Editing a minibinder against a bacterial globin domain

Our target is a globin domain-containing protein from a Myxococcales bacterium, and the sequence we use may be just one domain of it.

Target sequence: MCRPALLLRDTLEVALLDPTFGSAFFERLFTAHPHLRARFVQNSSGAQQKMFAQKLCAVVDGIEDPDVLVREAQAIARTHRGYGATLEMYTWVGDALVETLRVLAADAWSDEAEVAWRAAYDALVRAISEASAA

Starting binder, a helical miniprotein of 69 residues: EEEAERLLSRLQRAFRGAEPDDVELLDSIIEAARELIIQARARGYSRAFFKNAIKLFVAVRRQRRAVSQ

Predicted structure:
């Protein structure tokens, strides 16, 4: 396993020890961008918070497999056709995600981990954009 | 916190002495380390304790993942 993938797994596993991961993420997102609450109503429930964490694990577990990344991106693109999701919204989500990981991964976090997460998130967003265009 | 420090030390020694593929022992250490980290957050244990517990958890998780491949 390459070092960026190792950092993603280490930091995610520590962050997920905190059961508030999902709620902390959505509260950060909505505090920074209050208008998003209406667009994410179904994603703020406890079940949706657990599904978000499970999807994140799946992406991280498969980050070194391009077929997994494409498959996850295609699934996300399909669900977002009804949202009107924009590139700007993905930027806001990424900022909230990385900050939540930084706080909850605690001493497992490093500048290198942040670079790895930003790169992985940017790759996912690019794949979603490509799937949406197809 | 003194009892948690003794447990953490025992877990560290157990990991150092563990056979690399002893999945039952590795899983036991992982679960105990997880509980210590949760306790440390809830009770506000020292930063040094918290850092050491996370370091153990990460190291044992890495070994456990290696066995599963």
């Amino acid at each position: 396993m390459c070092r960026p993938a190792l950092l993603l797994r280490d930091t995610l596993e520590v962050a997920l020890l905190d059961p508030t991961f999902g709620s902390a993420f959505f509260e950060r997102l909505f505090t920074a961008h209050p208008h998003l609450r209406a667009r994410f109503v179904q994603n703020s429930s406890g079940a949706q918070q657990k599904m978000f964490a499970q999807k994140l694990c799946a992406v991280v577990d498969g980050i070194e497999d391009p077929d997994v990344l494409v498959r996850e991106a295609q699934a996300i693109a399909r669900t977002h056709r009804g949202y009107g999701a924009t590139l700007e919204m993905y930027t806001w989500v990424g900022d909230a995600l990385v900050e939540t990981l930084r706080v909850l991964a605690a001493d497992a976090w490093s500048d290198e981990a942040e670079v790895a997460w930003r790169a992985a998130y940017d790759a996912l967003v690019r794949a979603i954009s490509e799937a949406s265009a197809a | 916190e003194e009892e948690a420090e003794r447990l953490l030390s025992r877990l560290q020694r157990a990991f150092r002495g563990a056979e690399p593929d002893d999945v039952e022992l590795l899983d036991s250490i992982i679960e105990a380390a997880r509980e210590l980290i949760i306790q440390a957050r809830a009770r506000g244990y020292s930063r040094a304790f918290f850092k050491n517990a996370i370091k153990l958890f990460v190291a044992v998780r890495r070994q456990r993942r290696a066995v599963s491949q």

The site on the target includes a helical stretch carrying the basic R3 and R9, the acidic D10 and E13, and the hydrophobic L6, V14 and L17, followed by D18 in a loop. Alongside it, L104 and A105 end another helix and lead into a loop with A106, D107 and A108. The binder meets this surface with its second and third helices.

Every structure and binding outcome here is a computer prediction, not a measurement. Each step edits the running best and is compared with it, beginning with the starting design.

We begin with R to A at position 62, on the binder's third helix, where the arginine forms a salt bridge with target D10. This edit is expected to reduce affinity sharply. The binder can no longer be placed reliably on the target, probably because alanine has neither the reach nor the charge to pair with D10. We keep R62.

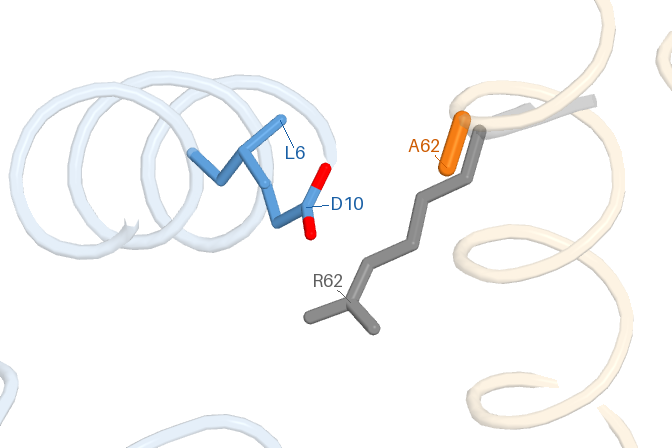
R to A at binder position 62, near target L6 and D10, with the old side chain gray, the new one orange and target residues blue. Throughout, dashed lines are the polar contacts of just the one model drawn; only those that persist from model to model count as bonds in the text.

Next comes F to M at position 57, on the same helix. The phenylalanine rests against target E13, V14 and L17. A large reduction in affinity is expected, and no dependable bound arrangement emerges. Methionine is hydrophobic too, but its flexible chain may be a poor substitute for a broad, rigid ring.

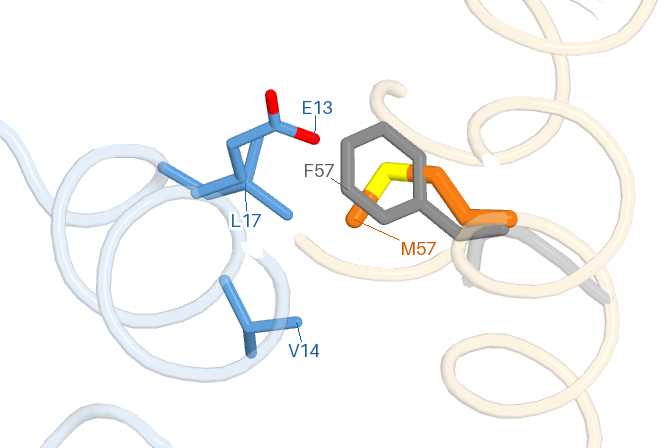
F to M at position 57, overlaid on the earlier pose, with target E13, V14 and L17.

One residue along, we try V to L at position 58, where valine touches target D10. The edit is expected to reduce affinity. Leucine keeps D10 and also reaches target V14, but binder F57 loses its own contact with V14. The longer side chain seems to gain its contact at a neighbor's expense, so valine stays.

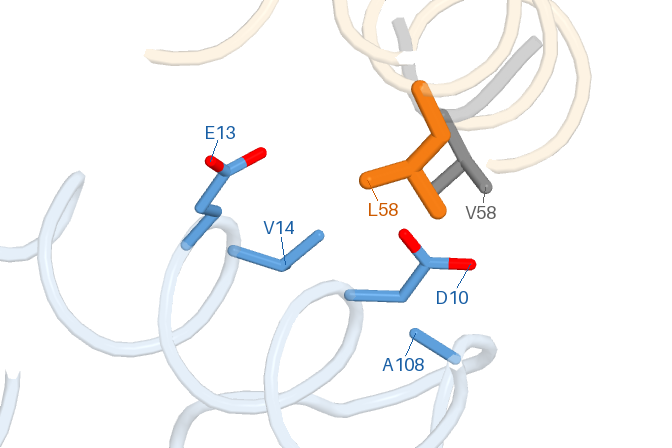
V to L at position 58, with target D10, E13, V14 and A108.

The next step combines four edits on the third helix: R to A at position 47, F to Q at 50, R to Q at 61 and R to D at 62. Beforehand, R47 grazes target D107, F50 lies against A106, and R61 and R62 form salt bridges with E13 and D10 respectively. Together the edits are expected to reduce affinity greatly, and the binder's placement becomes uncertain. Removing both bridges and putting an acid beside D10 is a plausible cause, though we cannot separate the four effects.

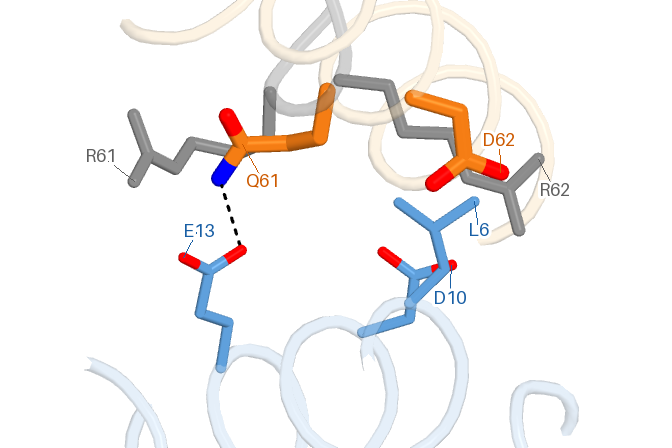
R to D at position 62 and R to Q at position 61, with target L6, D10 and E13.

Now take R to Y at position 61 by itself, replacing an arginine paired with target E13. We expect a steep reduction in affinity, and the prediction yields no trustworthy complex. Tyrosine can donate a hydrogen bond, but that apparently cannot replace a positive charge next to this glutamate.

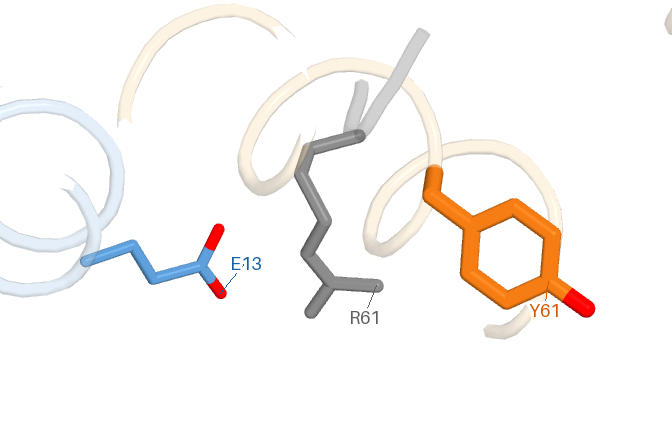
R to Y at position 61, overlaid on the earlier pose, with target E13.

Further back along that helix, we make I to Y at position 54. The isoleucine sits against target V14 and A108, between the helix and the loop. This is expected to reduce affinity severely. There is no reliable structure to inspect, but a long ring with a polar tip may not fit a space that suits a compact hydrophobic group.

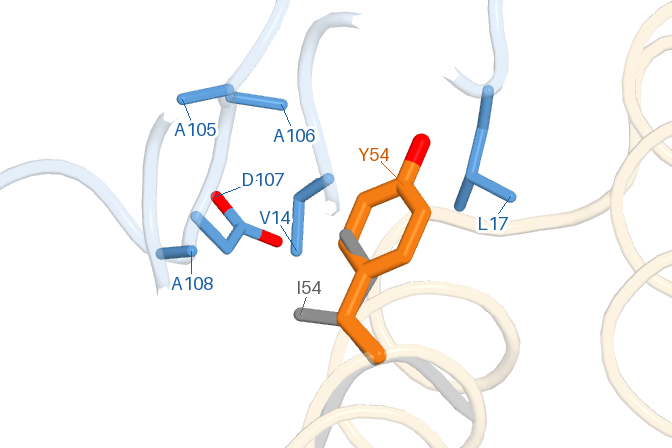
I to Y at position 54, with target V14, L17, A105, A106, D107 and A108.

We return to the arginine we first edited, the partner of target D10, with R to M at position 62. Expected affinity is much reduced, and the binder finds no convincing position. Methionine offers much of arginine's length without its charge, which suggests that length alone is insufficient. The starting design is still the running best.

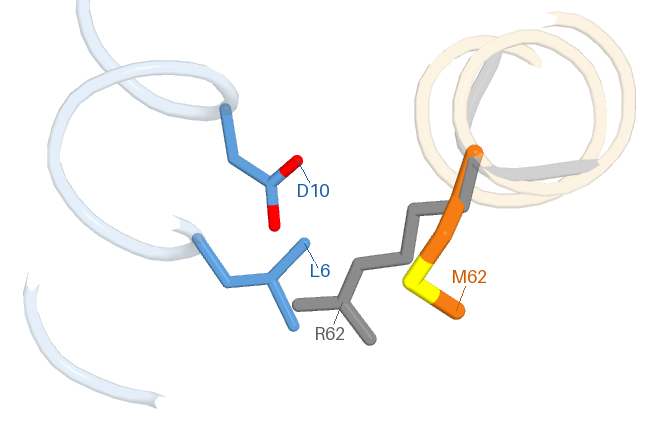
R to M at position 62, overlaid on the earlier pose, with target L6 and D10.

On the binder's second helix we try A to G at position 32, a residue with no consistent contact with the target. The edit is expected to enhance affinity, and this design becomes the running best. Glycine makes no consistent contact either, so its contacts do not explain the gain. A small adjustment in how the binder's helices sit together is one possibility.

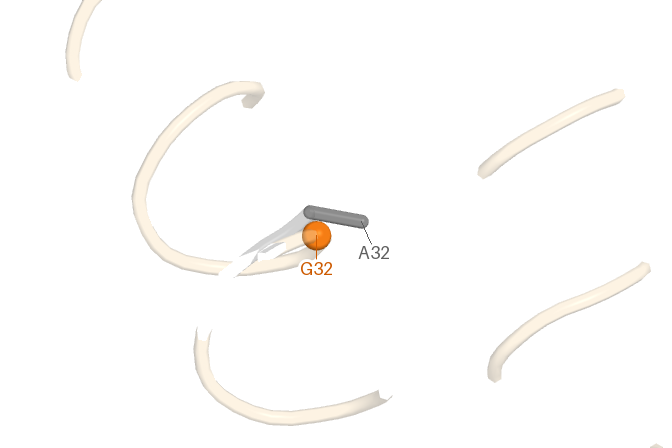
A to G at position 32, with no target residue near enough to be drawn.

Carrying G32 forward, we make R to M at position 47, V to I at 58, R to E at 62 and R to L at 65. In the running best, R47 forms a salt bridge with target D107, and V58 touches D10. Binder R62 pairs with D10, touches L6 and lies near the like-charged R3, while binder R65 bridges D10 and E13 and leans on R9 despite their shared charge. The combination is expected to reduce affinity drastically, and no clear binding mode remains. The likely reason is that three positive charges vanish from opposite the target's acids, and one turns negative.

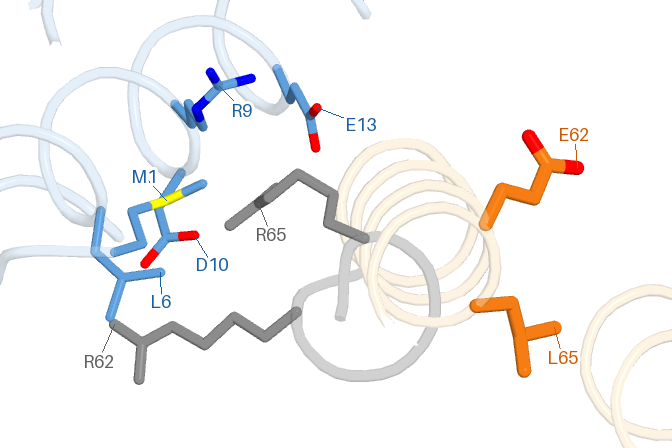
R to L at position 65 and R to E at position 62, overlaid on the earlier pose, with target M1, L6, R9, D10 and E13.

Another step spans all three helices: E to R at position 2, L to R at 7, S to R at 28 and F to S at 50. Of the old residues, only F50 steadily touches the target, at A106. These edits are expected to enhance affinity, and all four join the running best. The new arginines make no lasting target contact, S50 just brushes target D107, and binder R41 regains a hydrogen bond to the backbone of target L104 that it had at the start. Extra positive charge may suit this acidic site, but no single edit can take the credit.

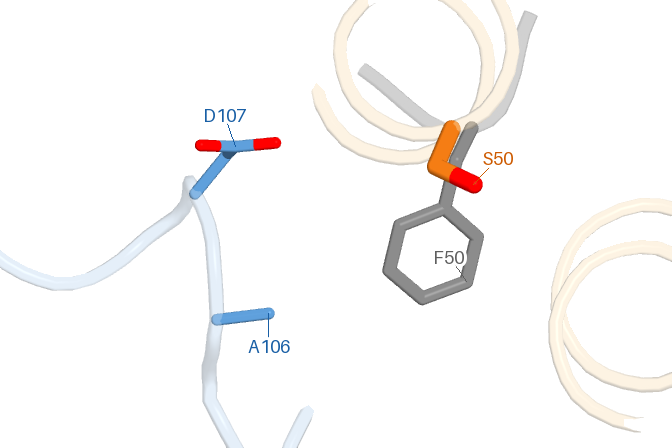
F to S at position 50, with target A106 and D107.

From this design we try R to Y at position 62, where the arginine still pairs with target D10 and sits near R3. A large reduction in affinity is expected, with the complex left poorly defined. Any relief from repulsion by R3 seems to be outweighed by losing the salt bridge.

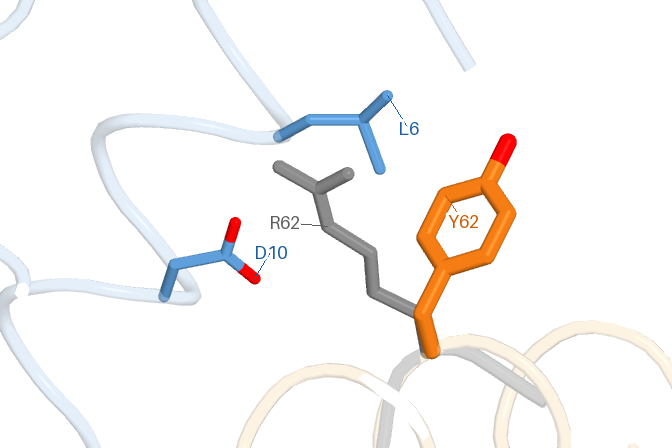
R to Y at position 62, overlaid on the earlier pose, with target L6 and D10.

What about F to L at position 57, where the ring covers target E13, V14 and L17? It is expected to reduce affinity. Leucine touches only E13. Elsewhere, binder R34 gains a salt bridge with E13, binder I38 meets L17, and binder R41 hydrogen-bonds to the backbone of V14. These additions apparently do not make up for the ring's hydrophobic contacts, and we keep F57.

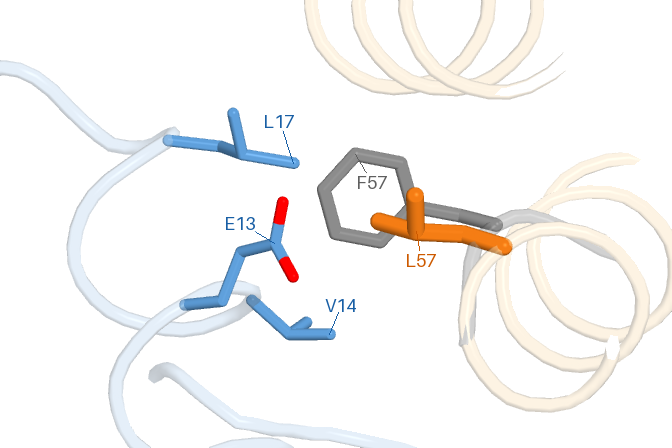
F to L at position 57, with target E13, V14 and L17.

Over on the second helix, we make R to M at position 41. This arginine hydrogen-bonds to the backbone of target L104. The edit is expected to reduce affinity strongly, and the binder has no credible placement. Methionine's side chain cannot donate a hydrogen bond, which probably matters at a helix end, where backbone carbonyls are exposed.

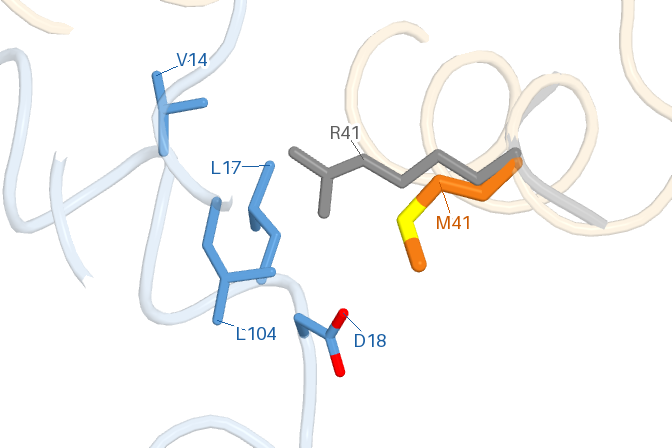
R to M at position 41, overlaid on the earlier pose, with target V14, L17, D18 and L104.

Then comes R to F at position 41, replacing the same partner of target L104 with an aromatic ring. Here too we expect greatly reduced affinity, and the bound geometry is uncertain. Neither a flexible nor a rigid hydrophobic group substitutes, pointing to a need for arginine's hydrogen bonding or charge.

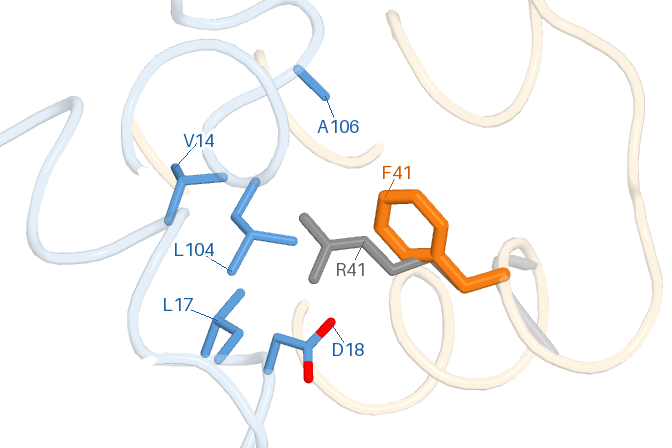
R to F at position 41, overlaid on the earlier pose, with target V14, L17, D18, L104 and A106.

We revisit V to L at position 58 in the current running best, where valine still touches target D10. This time the expected reduction in affinity is large. Leucine again contacts D10 and V14 while binder F57 loses V14. In addition, binder I54 loses target A108, and binder R65 loses its salt bridge with D10. The added bulk appears to unsettle several neighbors at once.

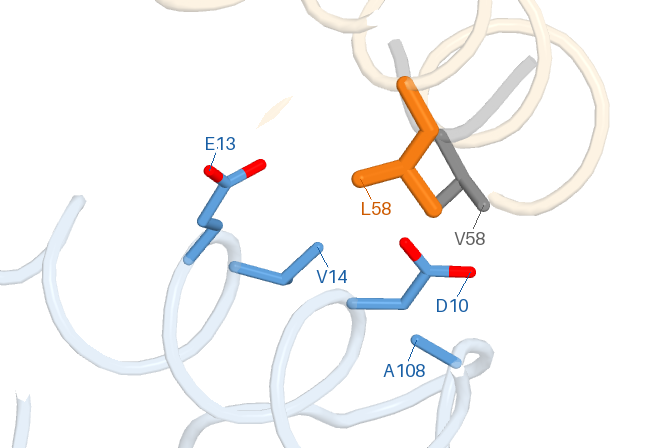
V to L at position 58, with target D10, E13, V14 and A108.

Next is R to F at position 62, changing the arginine that pairs with target D10 close to R3. This is expected to reduce affinity heavily, and no reliable complex is predicted. Alanine, methionine, tyrosine and phenylalanine have each fared alike here despite their different shapes, so the missing charge is the simplest explanation.

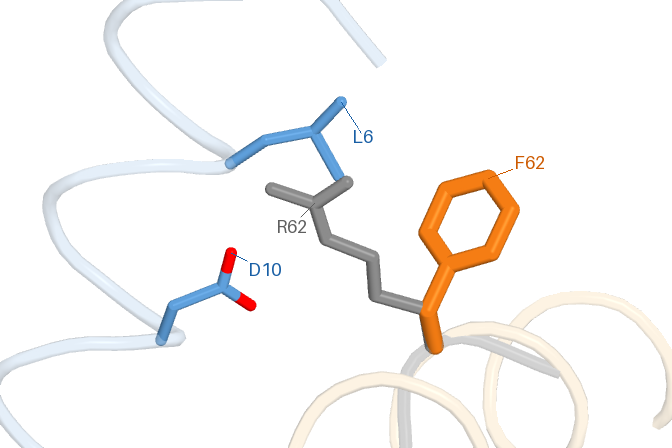
R to F at position 62, overlaid on the earlier pose, with target L6 and D10.

Now we combine R to K at position 47, S to N at 50, F to Y at 57 and V to I at 58. R47 and S50 only skim target D107, F57 covers E13, V14 and L17, and V58 touches D10. The set is expected to reduce affinity. All those contacts persist, I58 adds target V14, and binder R61 now also presses against E13, so the contacts do not explain the loss. The added hydroxyl or the bulk at 58 may fit poorly.

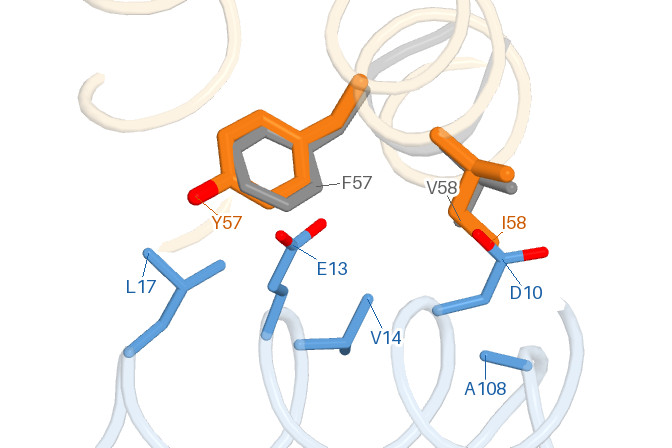
F to Y at position 57 and V to I at position 58, with target D10, E13, V14, L17 and A108.

From the same running best, we make E to P at position 19, R to E at 34, F to Y at 57 and V to T at 60. E19, in a loop, and V60, on the third helix, have no regular target contact. R34 lies against target L17, and F57 against E13, V14 and L17. Reduced affinity is expected, so none is kept. E34 and Y57 retain the old contacts, and binder R61 again settles against E13, which leaves the loss unexplained. Tyrosine features in both of these combinations but is never tested alone, and an acid at 34 could also be unfavorable near this acidic surface.

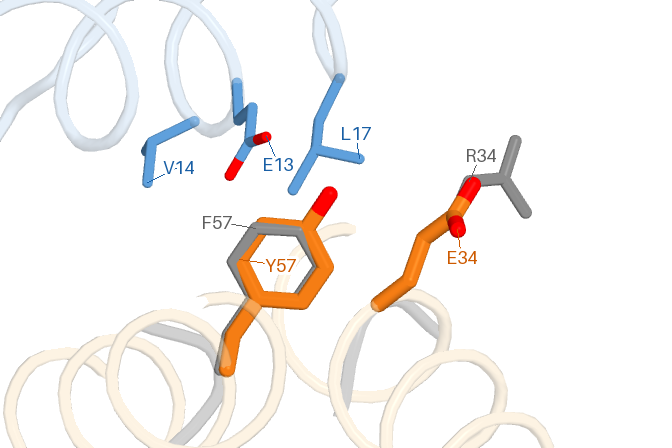
F to Y at position 57 and R to E at position 34, with target E13, V14 and L17.

The best design overall carries A to G at position 32, together with E to R at 2, L to R at 7, S to R at 28 and F to S at 50. These edits are expected to enhance affinity greatly over the start, and the interface is predicted with confidence.

Final sequence: EREAERRLSRLQRAFRGAEPDDVELLDRIIEGARELIIQARARGYSRAFSKNAIKLFVAVRRQRRAVSQ

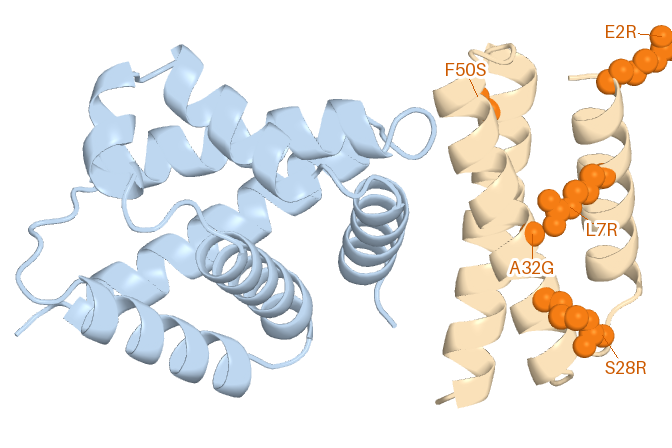
The whole final complex, with the target pale blue, the binder pale orange and side chains that differ from the start as orange spheres.

So what does this target want? The predictions favor positive side chains facing its acids: binder R61 with target E13, R62 with D10, and R65 with both, although R65 is never edited alone. They also favor arginine at binder position 41, hydrogen-bonding to the backbone of target L104.

Between these polar contacts, they favor closely fitted hydrophobic side chains: phenylalanine at 57 over target E13, V14 and L17, isoleucine at 54 against V14, D107 and A108, and a small valine at 58 beside D10. Binder R34 and I37 against target L17, and K51 against D107, complete the interface. Position 50 does not appear to need a ring.

The predictions argue against neutralizing or reversing the charges at 41, 61 and 62, enlarging 54 or 58, or trading the ring at 57 for an aliphatic chain. They favor keeping that central set intact and editing at the rim or away from the interface, where added positive charge may help.